The target was Group 1 truncated hemoglobin.

Target sequence: MKCFTYTQKLVVALLVMISLSACQSAPQSLYQRVGEQAGLERLVDAFINQIGQDDVVFHYFKQTNVSHFRTGFVSHLCDVLDGPCQYDGDSMVQIHTGMNINEHDFNHVVDLLIAAMDEVGIAHPVQNQILAKLAPMRSEIIKI

Starting binder sequence: DPLFFYFFFMPYMEPEDYENFVDFILENKDKISKKSFDTAVRQMKARLKNKDPKLLEKLLKRLGVI

The predicted pose of the binder on its target:
């Protein structure tokens, strides 16, 4: 005997479709929380301004190409914060391998980034999640 | 180390930006440790070897490495 009617098979198929949709729901990425591309551009512009007001880091930054930094760092953060970007450049670890990295100098750069996040109004819990995404780089860079 | 902050920006440099980097090294030779100099050379090789090997050779000659 066929125990299942056509309508029962349709109900089961509909329930499966509903369950699949619910399982695909995901929370907002950090990229979305910071305002996506435009928000990252504001953050990086603020970071560049913080660097420009810092007597130590500006000395080295003024010798670099600001436009190349802006474009590259926006793309890098987009990737790190789970945005739609693929960072294909060298890792900070590879670049800094073999250097005696002073913890105070690294923390100084991080403080400028935090000031930039404050300036553009990123809420502190979101800032902490961003720093958590960047934290593995710190421990690897400083220990080398 | 005076090169640390410069290296922070290095991942975002294009090949043409390395002319200025070499100028900076040569202008500050007396302030750059042997260890930091060797690191700069290693990083420049890694960054340019496949992107612009002719520029890499030129810059290594300018630094006296080859």
């Amino acid at each position: 005997m066929k125990c299942f009617t056509y309508t029962q098979k349709l109900v089961v198929a509909l329930l499966v479709m509903i369950s699949l949709s619910a399982c695909q729901s995901a929370p907002q990425s950090l990229y979305q929380r910071v305002g996506e591309q435009a928000g990252l551009e504001r953050l990086v512009d603020a970071f560049i301004n913080q660097i420009g007001q810092d007597d130590v880091v500006f000395h080295y930054f003024k010798q670099t190409n600001v436009s190349h930094f802006r474009t590259g760092f926006v793309s890098h953060l987009c990737d790190v914060l789970d945005g739609p970007c693929q960072y294909d450049g060298d890792s900070m670890v590879q670049i800094h391998t073999g250097m005696n990295i002073n913890e105070h100098d690294f923390n100084h750069v991080v403080d400028l980034l935090i000031a930039a996040m404050d300036e553009v109004g990123i809420a502190h819990p979101v800032q902490n999640q961003i720093l958590a995404k960047l934290a593995p780089m710190r421990s690897e860079i400083i220990k080398i | 180390d005076p090169l640390f902050f410069y290296f922070f920006f290095m991942p975002y440099m294009e090949p043409e930006d390395y002319e200025n980097f070499v100028d900076f090294i040569l202008e500050n030779k007396d302030k750059i440790s042997k260890k930091s100099f060797d690191t700069a050379v290693r990083q420049m090789k890694a960054r340019l070897k496949n992107k612009d090997p002719k520029l890499l050779e030129k810059l290594l000659k300018r630094l006296g490495v080859i």

All structures and binding outcomes reported here were computed, and none was measured experimentally.

## Mutant 1: F8H, N20A

Swapping F8H and N20A into the starting binder, the first template, reduced predicted binding. F8 had rested against target F47 and V109, while N20 only grazed target Q63. The mutant could not be placed reliably. Polar histidine may suit that hydrophobic patch poorly, although the swaps were not separated.

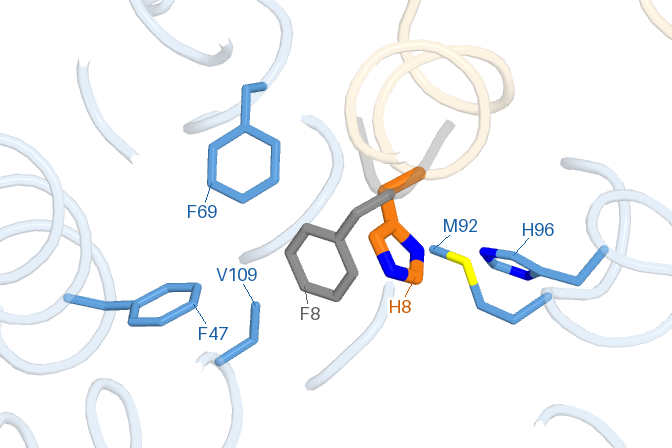
F8H near target F47, F69, H96 and V109, with the old side chain gray, the new one orange and target residues blue. In every panel, a dashed line is a polar contact in that particular model; a bond that most other predictions lack is treated as absent in the text.

## Mutant 2: E16K

E16K was expected to hurt binding. E16, in the binder's second helix, had lain against target H68, and the mutant's position was uncertain. Reversing the charge may have removed a favorable pairing of acid and histidine.

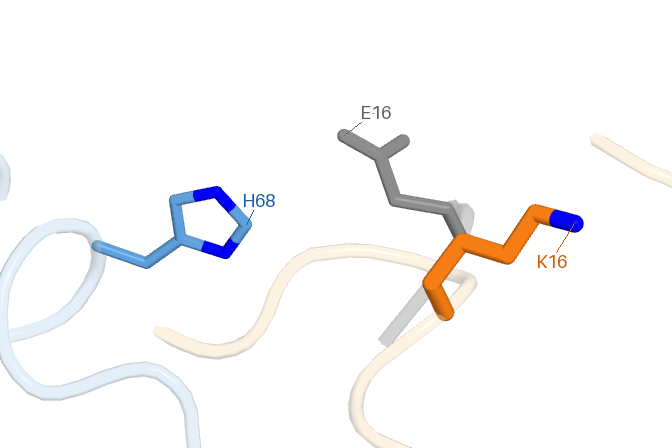
E16K beside target H68.

## Mutant 3: F4Q, D17L, R47Y

Together, F4Q, D17L and R47Y ranked far worse. F4 had contacted target I101, D105 and F106, D17 had hydrogen-bonded to target H68, and R47 had formed a salt bridge with target D90. No dependable complex emerged, and the loss of any of these interactions could have contributed.

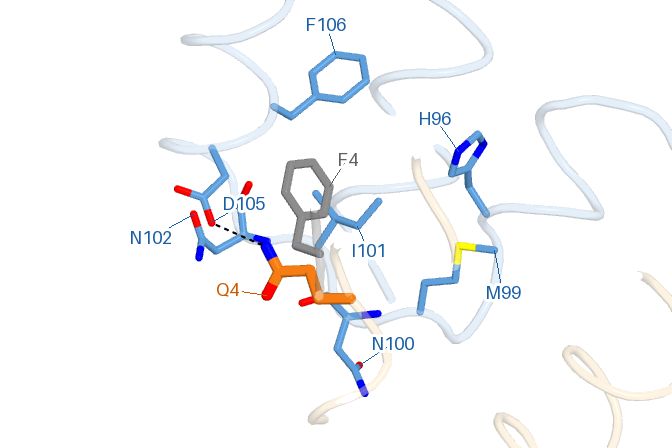
F4Q near target I101, D105 and F106.

## Mutant 4: F4I, E14Q, F24Y

Predicted binding was essentially unchanged by F4I, E14Q and F24Y, so the template was kept. I4 retained contact with target D105 and exchanged I101 and F106 for M99. Q14 still met target H68, and Y24 still met target Y60 and Q63. The backbone of binder F7 gained a hydrogen bond to target H96. These conservative swaps apparently preserved enough shape and chemistry.

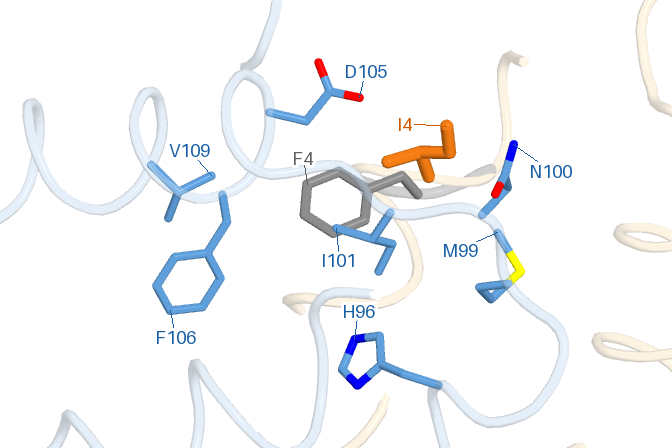
F4I near target M99, I101, D105 and F106.

## Mutant 5: L3I

L3I ranked about level with the template and was not retained. L3 had only brushed target M99, and I3 made no consistent contact, suggesting a peripheral position. A new hydrogen bond from binder N20 to the backbone of target Q63 brought no evident benefit.

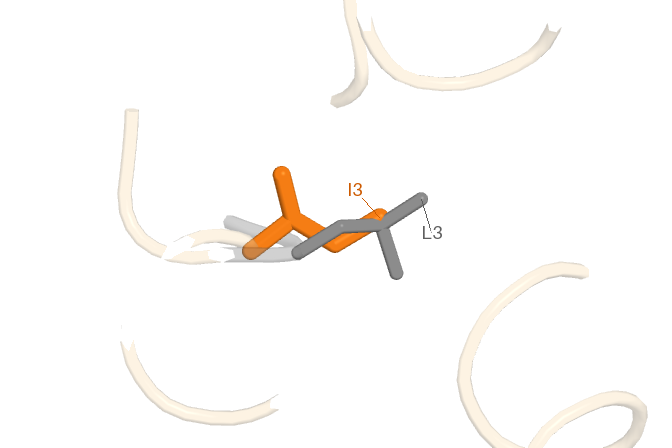
L3I, with no target residue close enough to be drawn.

## Mutant 6: F5M, F21L, Q43K

The combination of F5M, F21L and Q43K improved predicted binding and became the template. In the first helix, F5 had touched target V56, V57, Y60, D105 and V109, whereas M5 touched only V57. Residue 21 had no stable target contact in either form. In the third helix, K43 kept the glutamine's hydrogen bonds to the backbone of target Q94 and I95, added one to that of T97, and lay against M99 instead of I95.

The backbones of binder F7 and F8 gained hydrogen bonds to target H96. F8 also reached target F106, while binder F9 lost target V57 and T64. Flexible methionine may have let the helix settle differently, and lysine suits backbone carbonyls, but no swap could be credited alone.

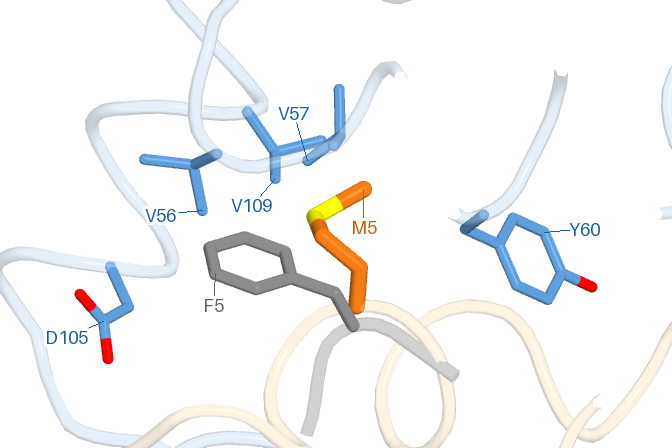
F5M near target V56, V57, Y60, D105 and V109.

## Mutant 7: F24K

The calculation strongly disfavored F24K. In the template, F24 in the second helix leaned on target H59, and the mutant had no well-defined placement. Since tyrosine had been tolerated here, the position probably benefits from a broad ring, which charged, flexible lysine lacks.

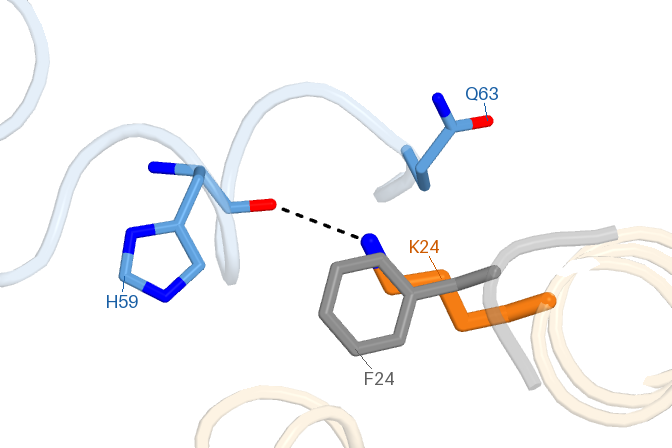
F24K near target H59 and Q63.

## Mutant 8: F7I

With F7I, the binder was predicted to bind much more weakly. F7 had covered target M99 and I101 while its backbone hydrogen-bonded to H96. The mutant's arrangement was unresolved. Isoleucine is also hydrophobic, so the ring's reach or flat shape probably mattered.

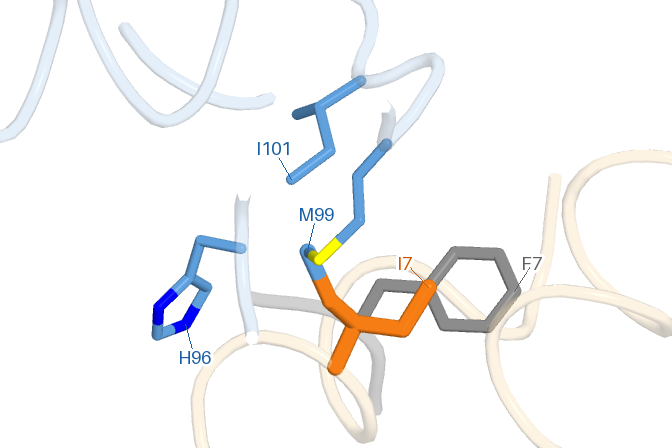
F7I near target H96, M99 and I101.

## Mutant 9: F9I, P11T, T39V

Predicted binding fell sharply with F9I, P11T and T39V. F9 had sat among target F47, I51, F61 and F69, and P11 against target M92, I95 and H96. T39 had touched target M99 and hydrogen-bonded to the G98 backbone. No reliable complex was obtained. A smaller residue in the aromatic cluster and a missing hydroxyl at position 39 were both plausible causes.

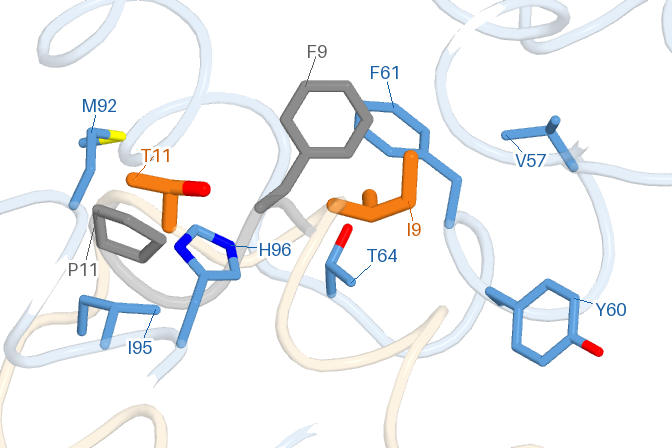
F9I and P11T near target Y60, F61, M92, I95 and H96.

## Mutant 10: Y12R, F24I

Y12R with F24I ranked far below the template. Y12 had nestled against target F69, G72, F73 and H76, hydrogen-bonding to H76, and F24 had contacted target H59. The mutant's placement was doubtful. It lacked both rings and brought a charge to a largely aromatic site, and either change could have been responsible.

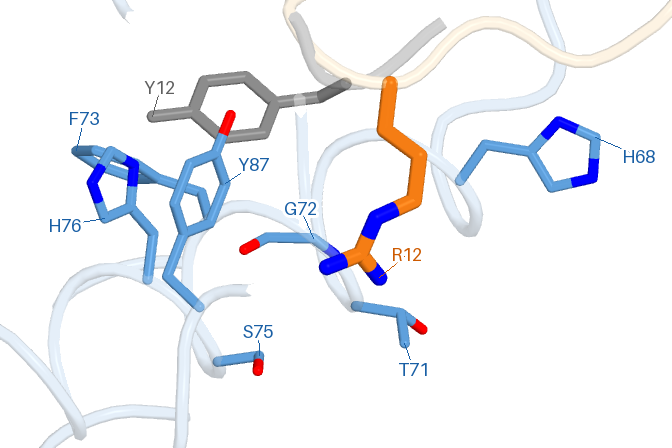
Y12R, laid onto the earlier design's pose, near target G72, F73 and H76.

## Mutant 11: F8T

F8T was expected to hurt binding severely. F8 had occupied a hydrophobic pocket formed by target I101, F106, V109 and I141, and the mutant found no convincing fit. Small, polar threonine would probably leave the pocket underfilled. The earlier mutant carrying histidine here was also consistent with a need for nonpolar bulk.

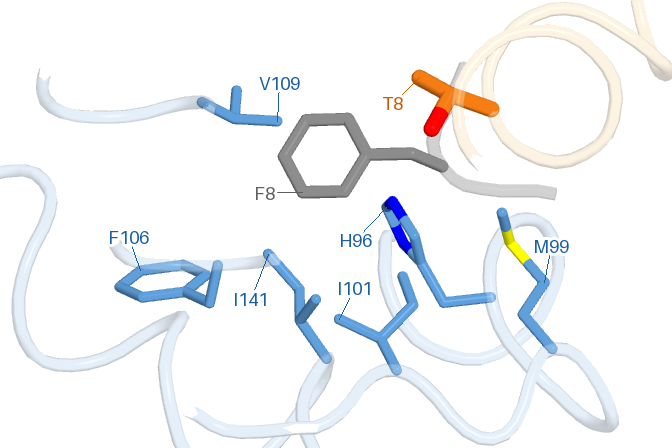
F8T near target I101, F106, V109 and I141.

## Mutant 12: F24G, T39Y

Pairing F24G with T39Y greatly reduced predicted binding. Glycine removed the side chain that had met target H59, and bulky tyrosine replaced the threonine beside target G98 and M99. The complex could not be modelled with confidence. Lost contact, a less stable second helix or crowding of the target loop might each explain the result.

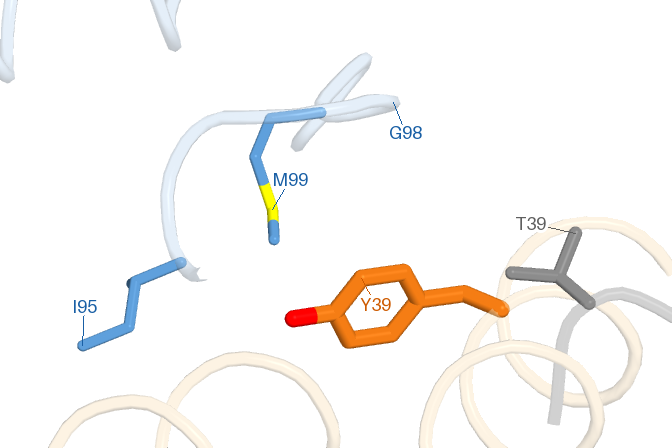
T39Y near target I95, G98 and M99.

## Mutant 13: Y12T

On its own, Y12T was heavily disfavored by the calculation, and its position on the target was uncertain. Threonine keeps a hydroxyl but is probably too short to reproduce the tyrosine's hydrogen bond to target H76. It also has no ring to set against target F69, G72 and F73.

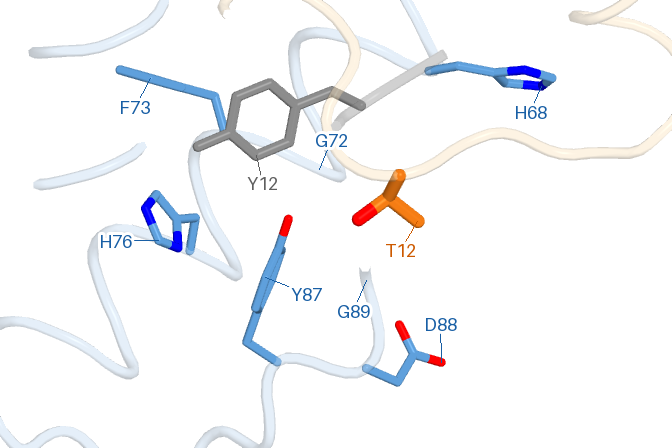
Y12T near target G72, F73, H76 and Y87.

## Mutant 14: M5F, P11F, K43R

The mutant carrying M5F, P11F and K43R ranked far worse. M5 had touched target V57, P11 had met target M92, I95 and H96, and K43 had bonded to the backbone of target Q94, I95 and T97. No trustworthy placement was found. All three swaps added bulk, so crowding was plausible but could not be localized.

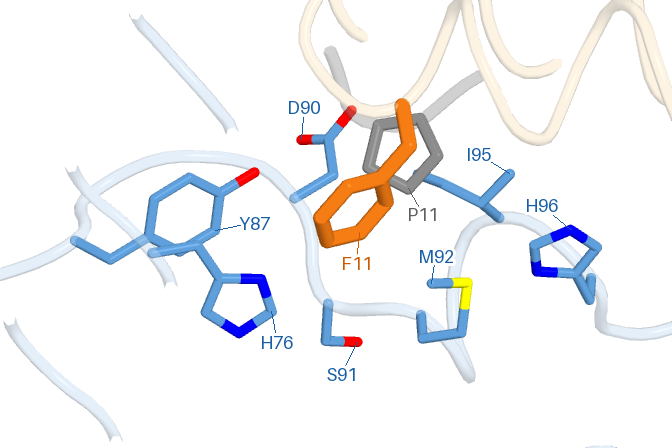
P11F near target M92, I95 and H96.

## Mutant 15: P11H, Y12N, D17T

P11H, Y12N and D17T together were predicted to weaken binding greatly. They put a larger, polar residue beside target M92 and I95, removed the ring facing target F73 and H76, and replaced the acid bonded to target H68. New contacts could not be assigned reliably. Given the Y12T result, losing the tyrosine may have been sufficient.

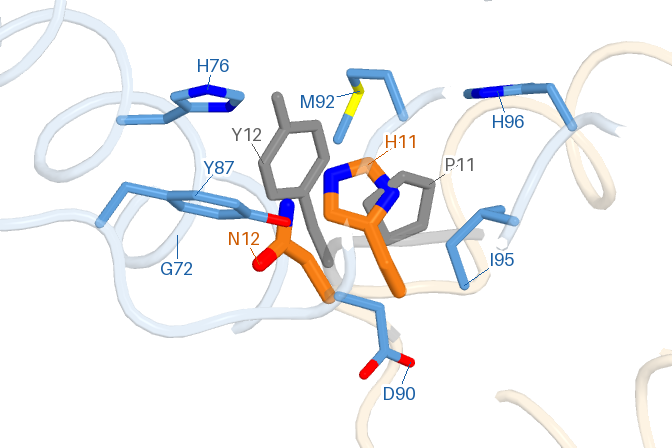
Y12N and P11H, laid onto the earlier design's pose, near target H76, M92, I95 and H96.

## Mutant 16: N20H, A46E

With N20H and A46E, the binder was predicted to bind more tightly, and both swaps entered the template. H20 kept the asparagine's hydrogen bond to the backbone of target Q63 and added contact with Q63 and T64. Residue 46 made no lasting target contact before or after. Binder F9 gained target Y60 and lost I51. The histidine ring may have covered the target loop better, although an indirect effect of E46 remained possible.

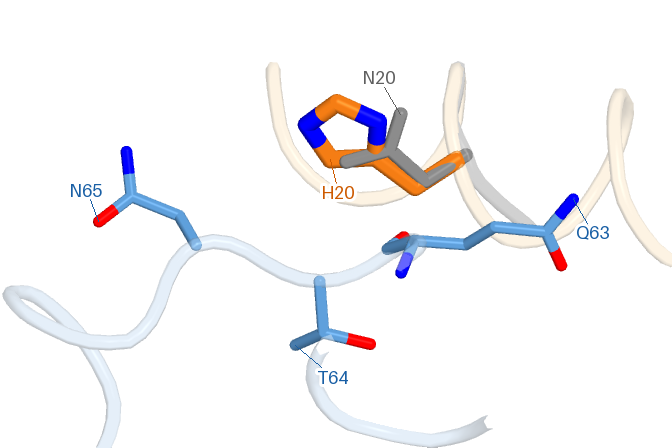
N20H near target Q63, T64 and N65.

## Mutant 17: P11A

P11A improved predicted binding and was carried forward. P11 had touched target M92, I95 and H96, whereas A11 touched only I95. Binder F7 lost its contact with target I101 and its backbone hydrogen bond to H96, and binder H20 lost its bond to target Q63. The contacts therefore did not explain the gain. Small, helix-friendly alanine may have relieved strain in the first helix.

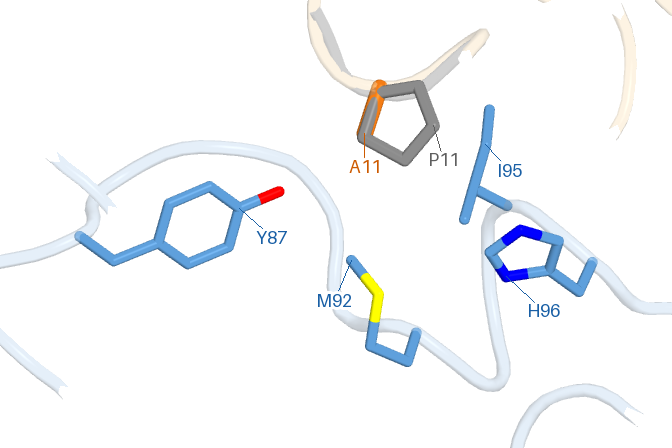
P11A near target M92, I95 and H96.

## Mutant 18: M5F

Restoring phenylalanine through M5F ranked far worse. In the template, M5 lay against target I51, V57 and Y60, and the mutant had no credible placement. The starting binder had accommodated F5, so the penalty appeared to depend on the accumulated swaps, which may have left less room for a rigid ring.

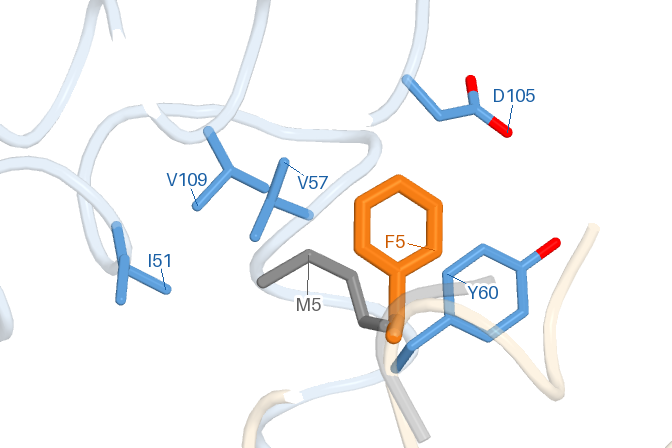
M5F near target I51, V57 and Y60.

## Final design and target preferences

The best design was mutant 17, which carried F5M, P11A, N20H, F21L, Q43K and A46E. It ranked far better than the starting binder, and its interface was predicted with confidence.

Final binder sequence: DPLFMYFFFMAYMEPEDYEHLVDFILENKDKISKKSFDTAVRKMKERLKNKDPKLLEKLLKRLGVI

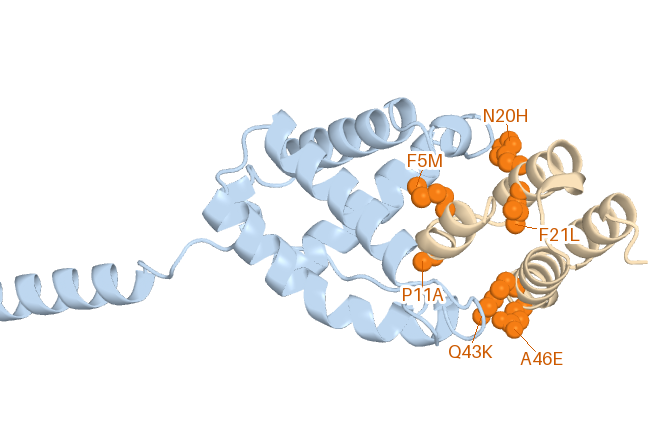
The final complex, with the target pale blue, the binder pale orange and side chains that differ from the start shown as orange spheres.

The predictions favored an aromatic first helix. Single swaps supported F7 against target M99, F8 in the pocket of target I101, F106, V109 and I141, and Y12 against target F69, G72, F73 and H76. F9 also met a hydrophobic patch, including target F47 and F69, but was never swapped alone. Alongside these rings, the calculation preferred flexible methionine at position 5 and small alanine at 11, while position 4 accepted phenylalanine or isoleucine.

In the second helix, the predictions favored acidic E16 beside target H68 and a ring at position 24 near target H59 and Q63. Less direct evidence supported D17 bonding to target H68 and H20 against target Q63. In the third helix, R42 and K43 bonded to the target backbone at I95, T97 and G98, R47 paired with target D90, and T39 touched target M99, although none was tested alone.

The calculation argued against smaller side chains at binder positions 7, 8 and 12, lysine at 16 or 24, and phenylalanine at 5 once the other swaps were in place. Larger residues at 11 appeared only in disfavored combinations. Overall, the predictions favored filling the target's hydrophobic sites with well-matched shapes and supplying polar partners around them, rather than simply adding contacts.